The target is a possible outer membrane protein from Glaesserella parasuis, or perhaps one domain of it. Its site combines an exposed strand edge, a largely hydrophobic helix and a nearby patch of polar and basic side chains.

Target sequence: MPTYIHFKKSDEYYSIISKINIPLYNIVFNTGGKIQGKQFNMLNYQDIRNGKTYAKAEVKGTVIQYGKVVEPLKQEILTLPTFDLFSIAFQLSYYGVLPYNFQTTNGKKTLST

Starting binder, a 64-residue minibinder: MSSKPINDSRAIEVIRLAIKEALEDLKDELKDSEDDDDVQEAYDEIDRALEESLRNIIIDIDED

The binder's strand pairs with target residues Thr3 to Lys9, while its first helix lies against target Leu85, Phe86 and Ala89 and extends toward Arg49 and Tyr54. All structures and binding changes here are computed predictions, unconfirmed by measurement. Each candidate makes substitutions in the binder and is compared with the baseline, the best design so far.

## Candidate 1

Problem: What do Ala11→Gly, Glu52→Ala, Ile58→Lys and Asp62→Glu do together?

Solution: They are predicted to be neutral, so the baseline stays. Gly11 and Ala52 largely give up contact with target Ala89 and Met1, respectively, while the longer Glu62 gains a hydrogen bond to target His6. Lys58 preserves the strand pairing, which relies on backbone atoms.

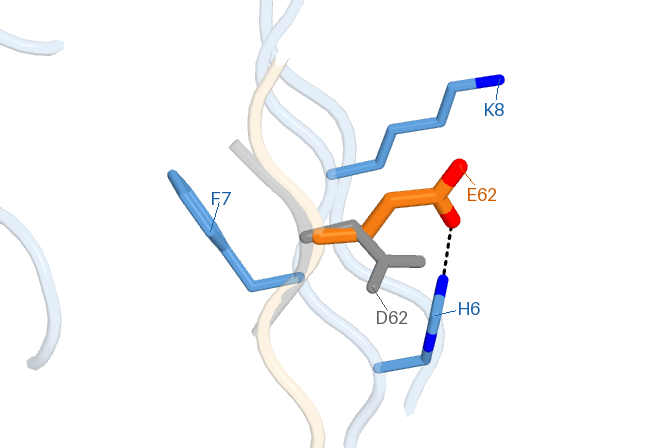
Asp62→Glu beside target His6, Phe7 and Lys8, with the old side chain gray, the new one orange and target residues blue. These views use one predicted model apiece and draw its polar contacts as dashes; the discussion ignores those that don't recur across predictions.

## Candidate 2

Problem: How do Asp8→Ser, Ala22→Leu, Ser53→His and Ile58→Lys fare?

Solution: The modelled interface is about as good as before, and none is kept. Leu22 reaches beyond target Phe29 to Ile20 and Ile27, and His53 settles against target Met1, Pro2 and Ile20. Binder Ile6 and Ile19 lose contact with target Phe90 and Ile20, respectively, perhaps offsetting those gains.

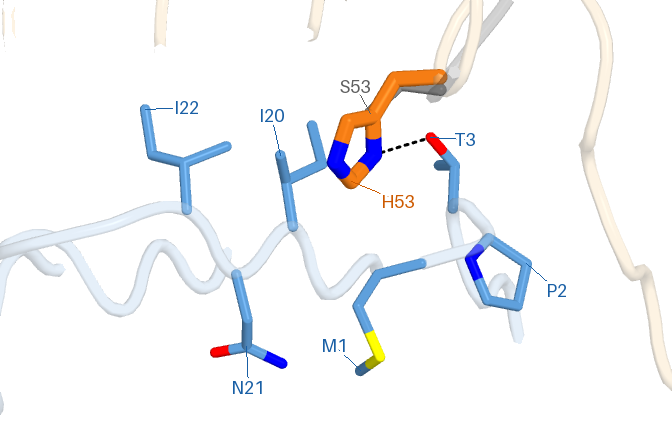
Ser53→His among target Met1, Pro2, Thr3 and Ile20.

## Candidate 3

Problem: What follows from Lys4→Phe, Asp8→His, Asp25→Ser and Ile57→Leu?

Solution: This candidate is expected to be a weaker binder and is set aside. Asp25, on the first helix, forms salt bridges with target Arg49 and Lys108, whereas neutral serine offers only hydrogen bonds. The lost charge pairing may outweigh Leu57's closer fit against target Thr3 and Ile5.

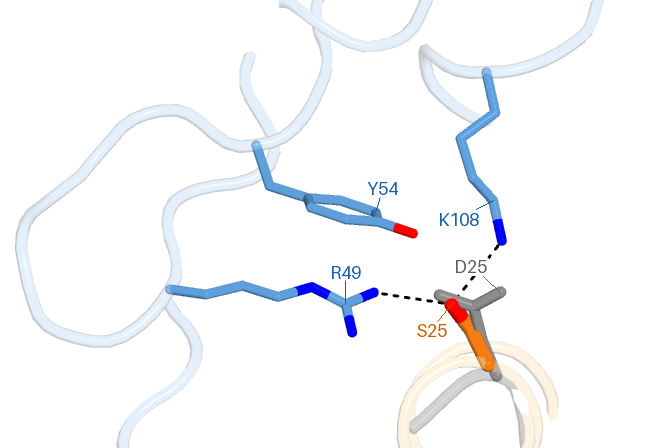
Asp25→Ser near target Arg49, Tyr54 and Lys108.

## Candidate 4

Problem: What is the effect of Leu23→Asp, Leu26→Gln, Glu29→Asp and Ile61→Val?

Solution: The modelled interface deteriorates, and the baseline stands. Asp23 loses leucine's contact with target Ile20, Asp29 loses the hydrogen bond to target Tyr54, and Val61 no longer rests against target Phe7 and Phe90. Gln26 adds a hydrogen bond to target Tyr25, apparently too little compensation.

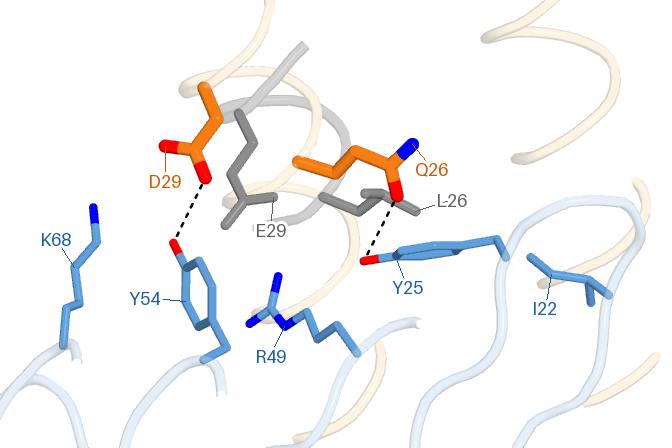
Leu26→Gln and Glu29→Asp near target Tyr25, Tyr54 and Lys68.

## Candidate 5

Problem: How do Lys4→Arg, Ala11→Gly, Ser53→His and Asp64→Asn fare?

Solution: The modelled interface improves, and this becomes the baseline. Where serine only hydrogen-bonds to target Thr3, His53 on the second helix also lies against target Met1, Pro2, Ile20 and Asn21 and bonds to Asn21's backbone. Asn64 adds a hydrogen bond to target Ser10. Histidine's polar ring seems to suit this mixed surface, but it also appears in neutral candidate 2, so credit belongs to the combination.

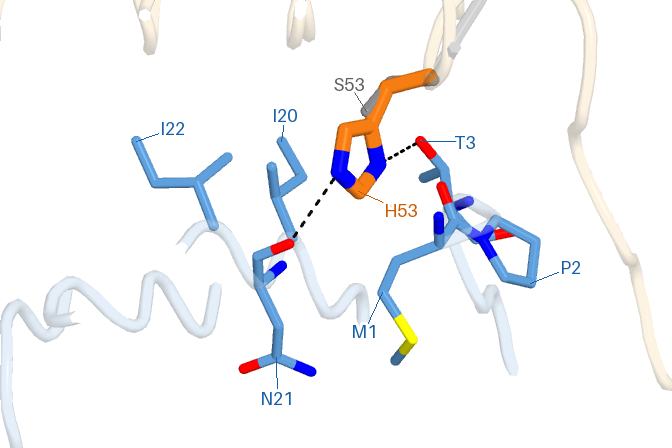
Ser53→His among target Met1, Thr3, Ile20 and Asn21.

## Candidate 6

Problem: What do Arg10→Leu, Ala22→Leu, Glu29→Leu and Asp62→Glu bring?

Solution: By the model, this candidate is far less likely to bind, and it is dropped. Leu10 cannot replace arginine's hydrogen bond to the backbone of target Gly96. Leu29 forfeits glutamate's hydrogen bond to target Tyr54 and salt bridge with Lys68. These polar losses are likelier causes than the other substitutions, both seen in neutral candidates.

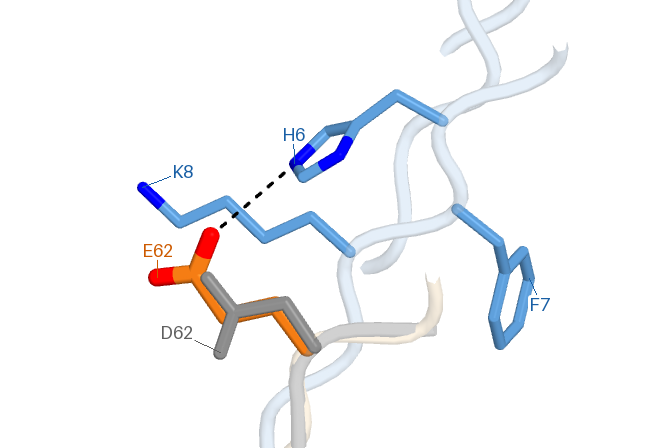
Asp62→Glu beside target His6, Phe7 and Lys8.

## Candidate 7

Problem: What happens with Asn7→Gln, Ile19→Val, Ile57→Leu and Asp60→Ser?

Solution: The set is predicted to be strongly deleterious, so the baseline holds. The smaller Val19 trades target Thr3 for Ile27, and binder Arg10 and Val14 lose touch with target Gly96 and Ile88, respectively. Ser60 keeps the strand pairing. The first helix may sit differently, but these modest changes do not explain so large a decline.

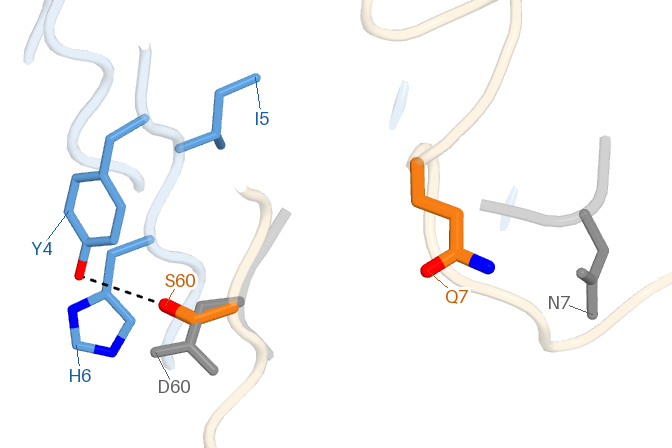
Asp60→Ser and Asn7→Gln, with target Tyr4, Ile5 and His6.

## Candidate 8

Problem: How does the binder respond to Leu17→Ala, Ile59→Glu and Glu63→Leu?

Solution: It is expected to be a much weaker binder, with no reliable placement on the target, and is discarded. In the baseline, Leu17 touches target Leu85, Ile59 sits against target Ile5 and Phe90, and Glu63 hydrogen-bonds to target Tyr94. A charge in Ile59's hydrophobic surroundings is plausibly costly.

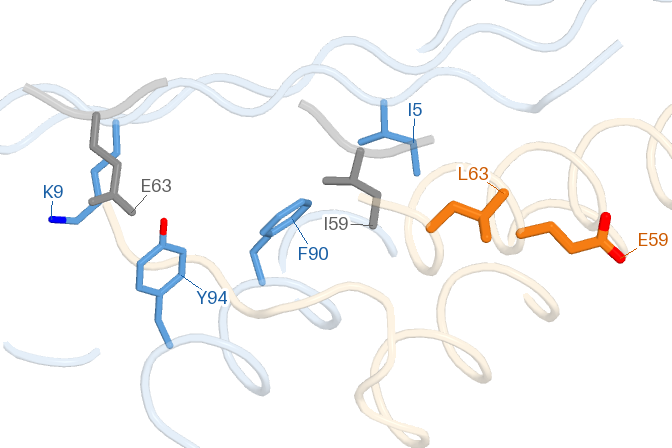
Glu63→Leu and Ile59→Glu laid onto the baseline's pose, with target Ile5, Lys9, Phe90 and Tyr94.

## Candidate 9

Problem: What comes of Asp8→Phe, Asp62→Glu and Glu63→Gln?

Solution: The predicted effect is neutral, leaving the baseline in place. Phe8 moves from target Leu92 to Phe90 and Ser93, but binder Ile6 loses Phe90, so the loop seems mainly to exchange contacts. Gln63 keeps the hydrogen bond to target Tyr94, which needs no charge.

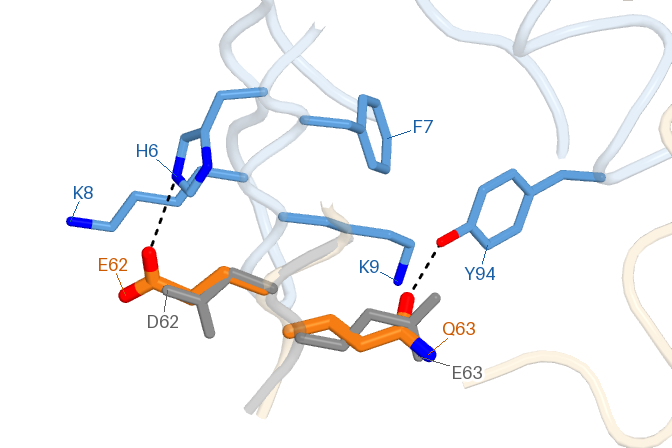
Asp62→Glu and Glu63→Gln near target His6, Lys9 and Tyr94.

## Candidate 10

Problem: How do Leu26→Glu, Glu29→Gln and Glu63→Asp fare?

Solution: The model finds binding less likely, and none is kept. Gln29 has glutamate's length without its charge, and loses the bonds to target Tyr54 and Lys68. Glu26 hydrogen-bonds to target Tyr25 and Asp63 gains a salt bridge with target Lys9, but these apparently do not compensate.

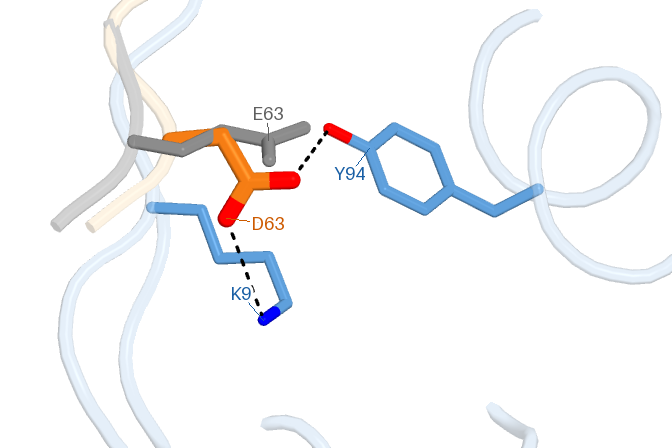
Glu63→Asp beside target Lys9 and Tyr94.

## Candidate 11

Problem: What is the effect of Ile6→Phe, Asp8→Ser and Asp60→Val?

Solution: They are predicted to be beneficial and form the new baseline. In the opening loop, the larger Phe6 adds target Ala89 to its contacts with Phe90 and Ser93, and its backbone hydrogen-bonds to Ser93. Ser8 shifts from target Leu92 to Ser93. Val60, a branched residue suited to strands, keeps the pairing and adds packing against target Tyr4 and His6. Fuller nonpolar contact probably helps, though no substitution is tested alone.

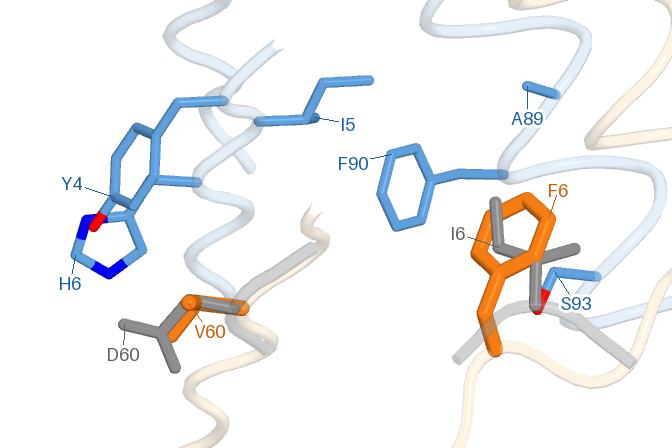
Asp60→Val and Ile6→Phe with target Tyr4, His6, Ala89, Phe90 and Ser93.

## Candidate 12

Problem: What do Asp37→Gly, Arg55→Asn and Asp62→Glu do?

Solution: Predicted binding is essentially unchanged, and the baseline stays. Positions 37 and 55, on the second helix, make no lasting target contact before or after. Glu62 reproduces aspartate's contacts, including the hydrogen bond to target His6.

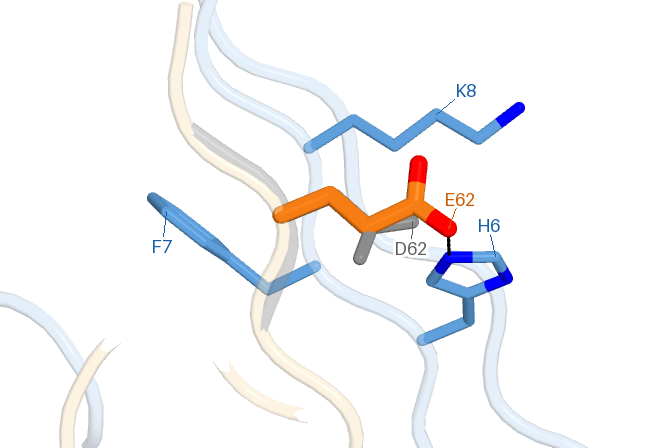
Asp62→Glu beside target His6, Phe7 and Lys8.

## Candidate 13

Problem: What follows from Ala22→Leu, Leu26→Ile, Glu45→Asp and Asp62→Glu?

Solution: The modelled interface deteriorates sharply, and the candidate is set aside. The binder adopts a different pose, in which Ile26 adds target Ile27 and Asp45 meets target Ile22, but Glu62 leaves the target strand. Reshaping the first helix's face may force the shift, although Leu22 is tolerated in candidate 2.

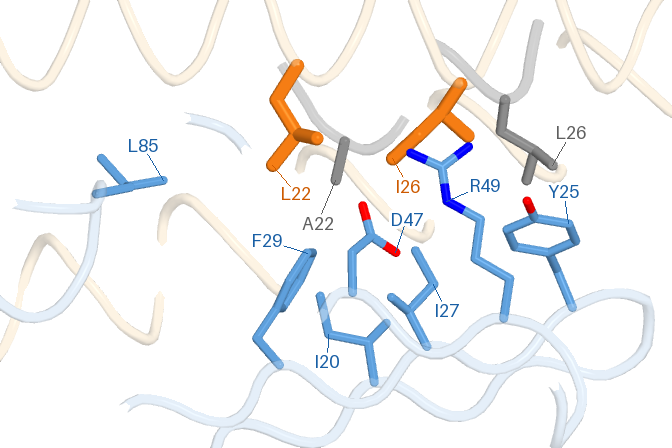
Leu26→Ile and Ala22→Leu near target Tyr25, Ile27 and Phe29.

## Candidate 14

Problem: What happens with Val14→Leu, Leu23→Asn and Leu30→Glu?

Solution: A much weaker binder is expected, so the baseline stands. Val14 nestles among target Leu85, Ile88 and Ala89, whereas leucine keeps only Ile88, suggesting a poor fit for a larger residue. Polar Asn23 and Glu30 make no lasting contact, giving up Leu30's packing against target Tyr25.

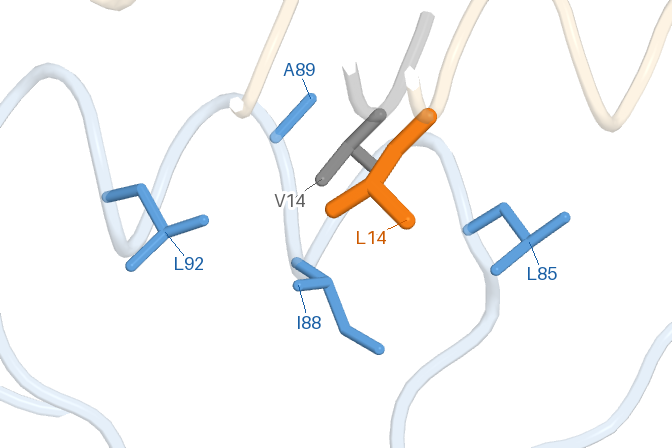
Val14→Leu among target Leu85, Ile88, Ala89 and Leu92.

## Candidate 15

Problem: How do Tyr43→Leu, Ile58→Tyr and Asp62→Glu fare?

Solution: They are predicted to be neutral and are not carried forward. Position 43 stays off the interface, and Glu62 still bonds to target His6. Tyr58, like isoleucine and lysine, rests against target Pro2 and Tyr4 and keeps the strand pairing, suggesting a permissive position.

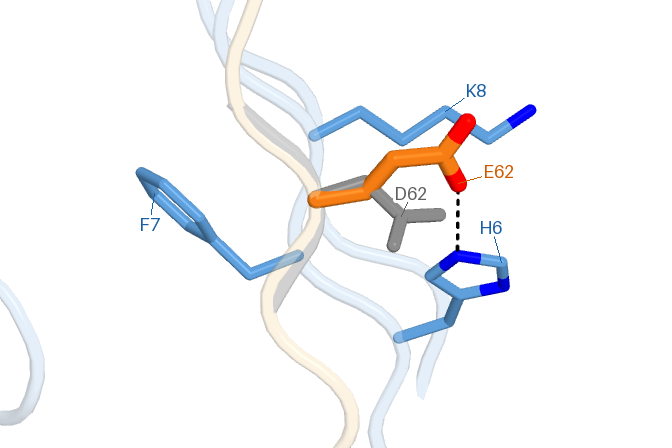
Asp62→Glu beside target His6, Phe7 and Lys8.

## Candidate 16

Problem: What do Phe6→Met, Val14→Trp and His53→Val bring?

Solution: Binding becomes far less likely by the model, and the baseline holds. Met6 loses target Ala89, and bulky Trp14 leaves target Leu85 and Ile88, picking up Leu92. Val53 retains only target Ile20, without histidine's hydrogen bonds. Any of these losses could contribute.

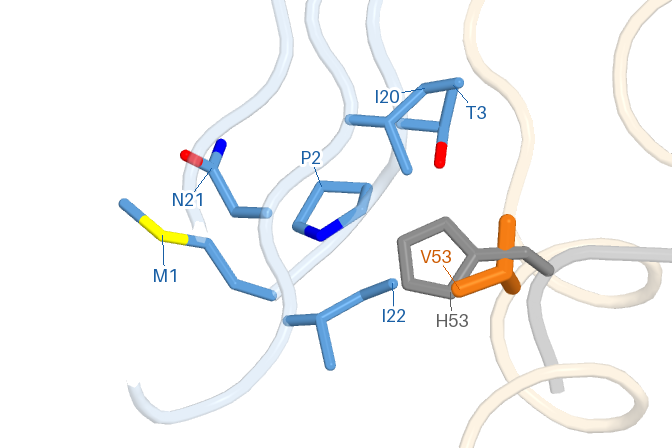
His53→Val among target Met1, Thr3, Ile20 and Asn21.

## Candidate 17

Problem: What comes of Glu29→Gln, Ile59→Trp and Val60→Trp?

Solution: They are predicted to be strongly deleterious, yield no trustworthy pose and are dropped. Gln29 removes the charge that pairs with target Lys68. The tryptophans may also crowd the strand, particularly where Ile59 fits against target Ile5 and Phe90.

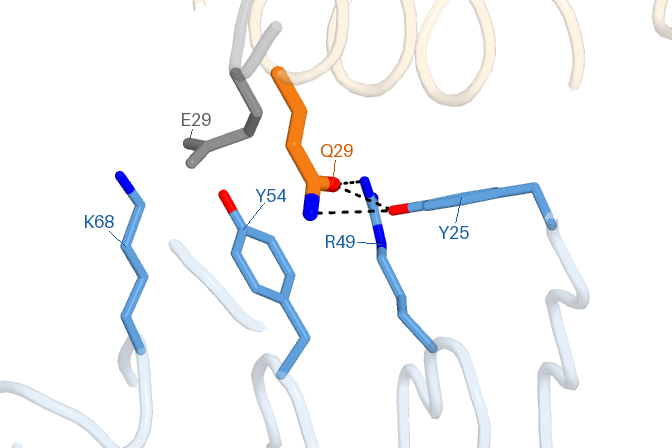
Glu29→Gln near target Tyr25, Arg49, Tyr54 and Lys68.

## Candidate 18

Problem: What is the effect of Ile15→Asn, Leu17→Ile and Glu63→Lys?

Solution: The candidate is expected to bind far more weakly and is discarded, with its position on the target uncertain. Asn15 puts a polar group where isoleucine touches target Ile5 and Ala89, and Ile17 reshapes the side chain beside target Leu85. Lys63 reverses a charge near target Lys9, possibly causing repulsion.

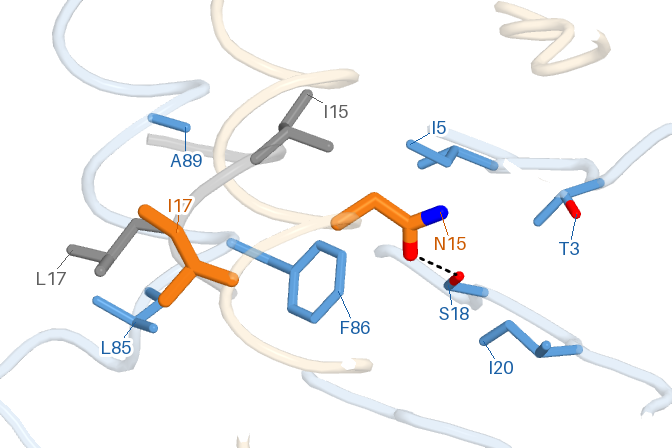
Ile15→Asn and Leu17→Ile near target Ile5, Leu85, Phe86 and Ala89.

## Candidate 19

Problem: How do Ile19→Val, Glu21→Ala, Asn56→Lys and Ile59→Met fare?

Solution: This candidate is far less likely to bind, by the model, and lacks a dependable pose, so the baseline stays. Val19 and Ala21 shorten side chains that touch target Ile20 and Asn106, respectively, and Lys56 alters the start of the paired strand. Met59 is still hydrophobic, hinting that shape matters there too, but the cause is unresolved.

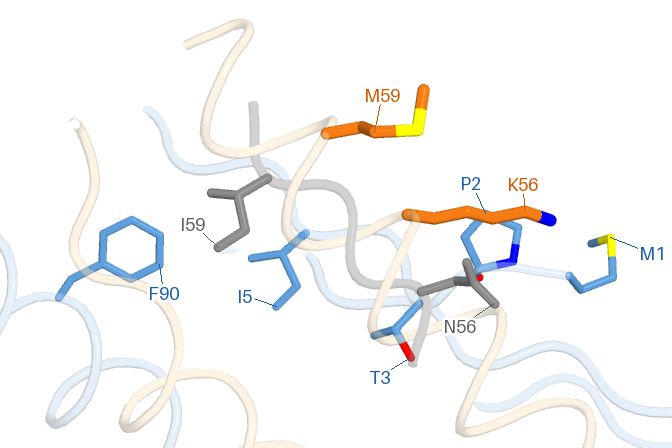
Asn56→Lys and Ile59→Met laid onto the baseline's pose, with target Pro2, Thr3, Ile5 and Phe90.

## What the target favors

The best design is candidate 11, which has a confidently modelled interface and is predicted to bind better than the start. It carries Lys4→Arg, Ile6→Phe, Asp8→Ser, Ala11→Gly, Ser53→His, Asp60→Val and Asp64→Asn.

Final sequence: MSSRPFNSSRGIEVIRLAIKEALEDLKDELKDSEDDDDVQEAYDEIDRALEEHLRNIIIVIDEN

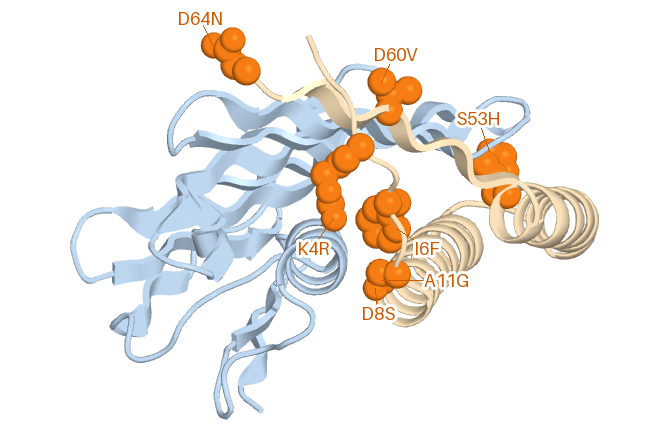
The final complex, with the target pale blue, the binder pale orange and side chains that differ from the start as orange spheres.

Since substitutions come in groups, preferences at single positions are inferences. The predictions favor a binder strand paired with target Thr3 to Lys9, with branched hydrophobic residues at binder positions 59 to 61. Binder positions 58 and 62 accept some variety.

On the first helix, they favor compact Val14 and nonpolar Ile15, Leu17, Ile19 and Leu26 against the target's hydrophobic surface. Acidic binder Asp25 and Glu29 complement target Arg49, Lys108 and Lys68. Binder Phe6 suits the patch at target Ala89 and Phe90, and binder His53 suits the mixed surface around target Thr3 and Asn21.

The predictions argue against enlarging binder Val14, replacing Ile59, putting polar groups into the hydrophobic contacts, and shortening or neutralizing the acids at binder positions 25 and 29.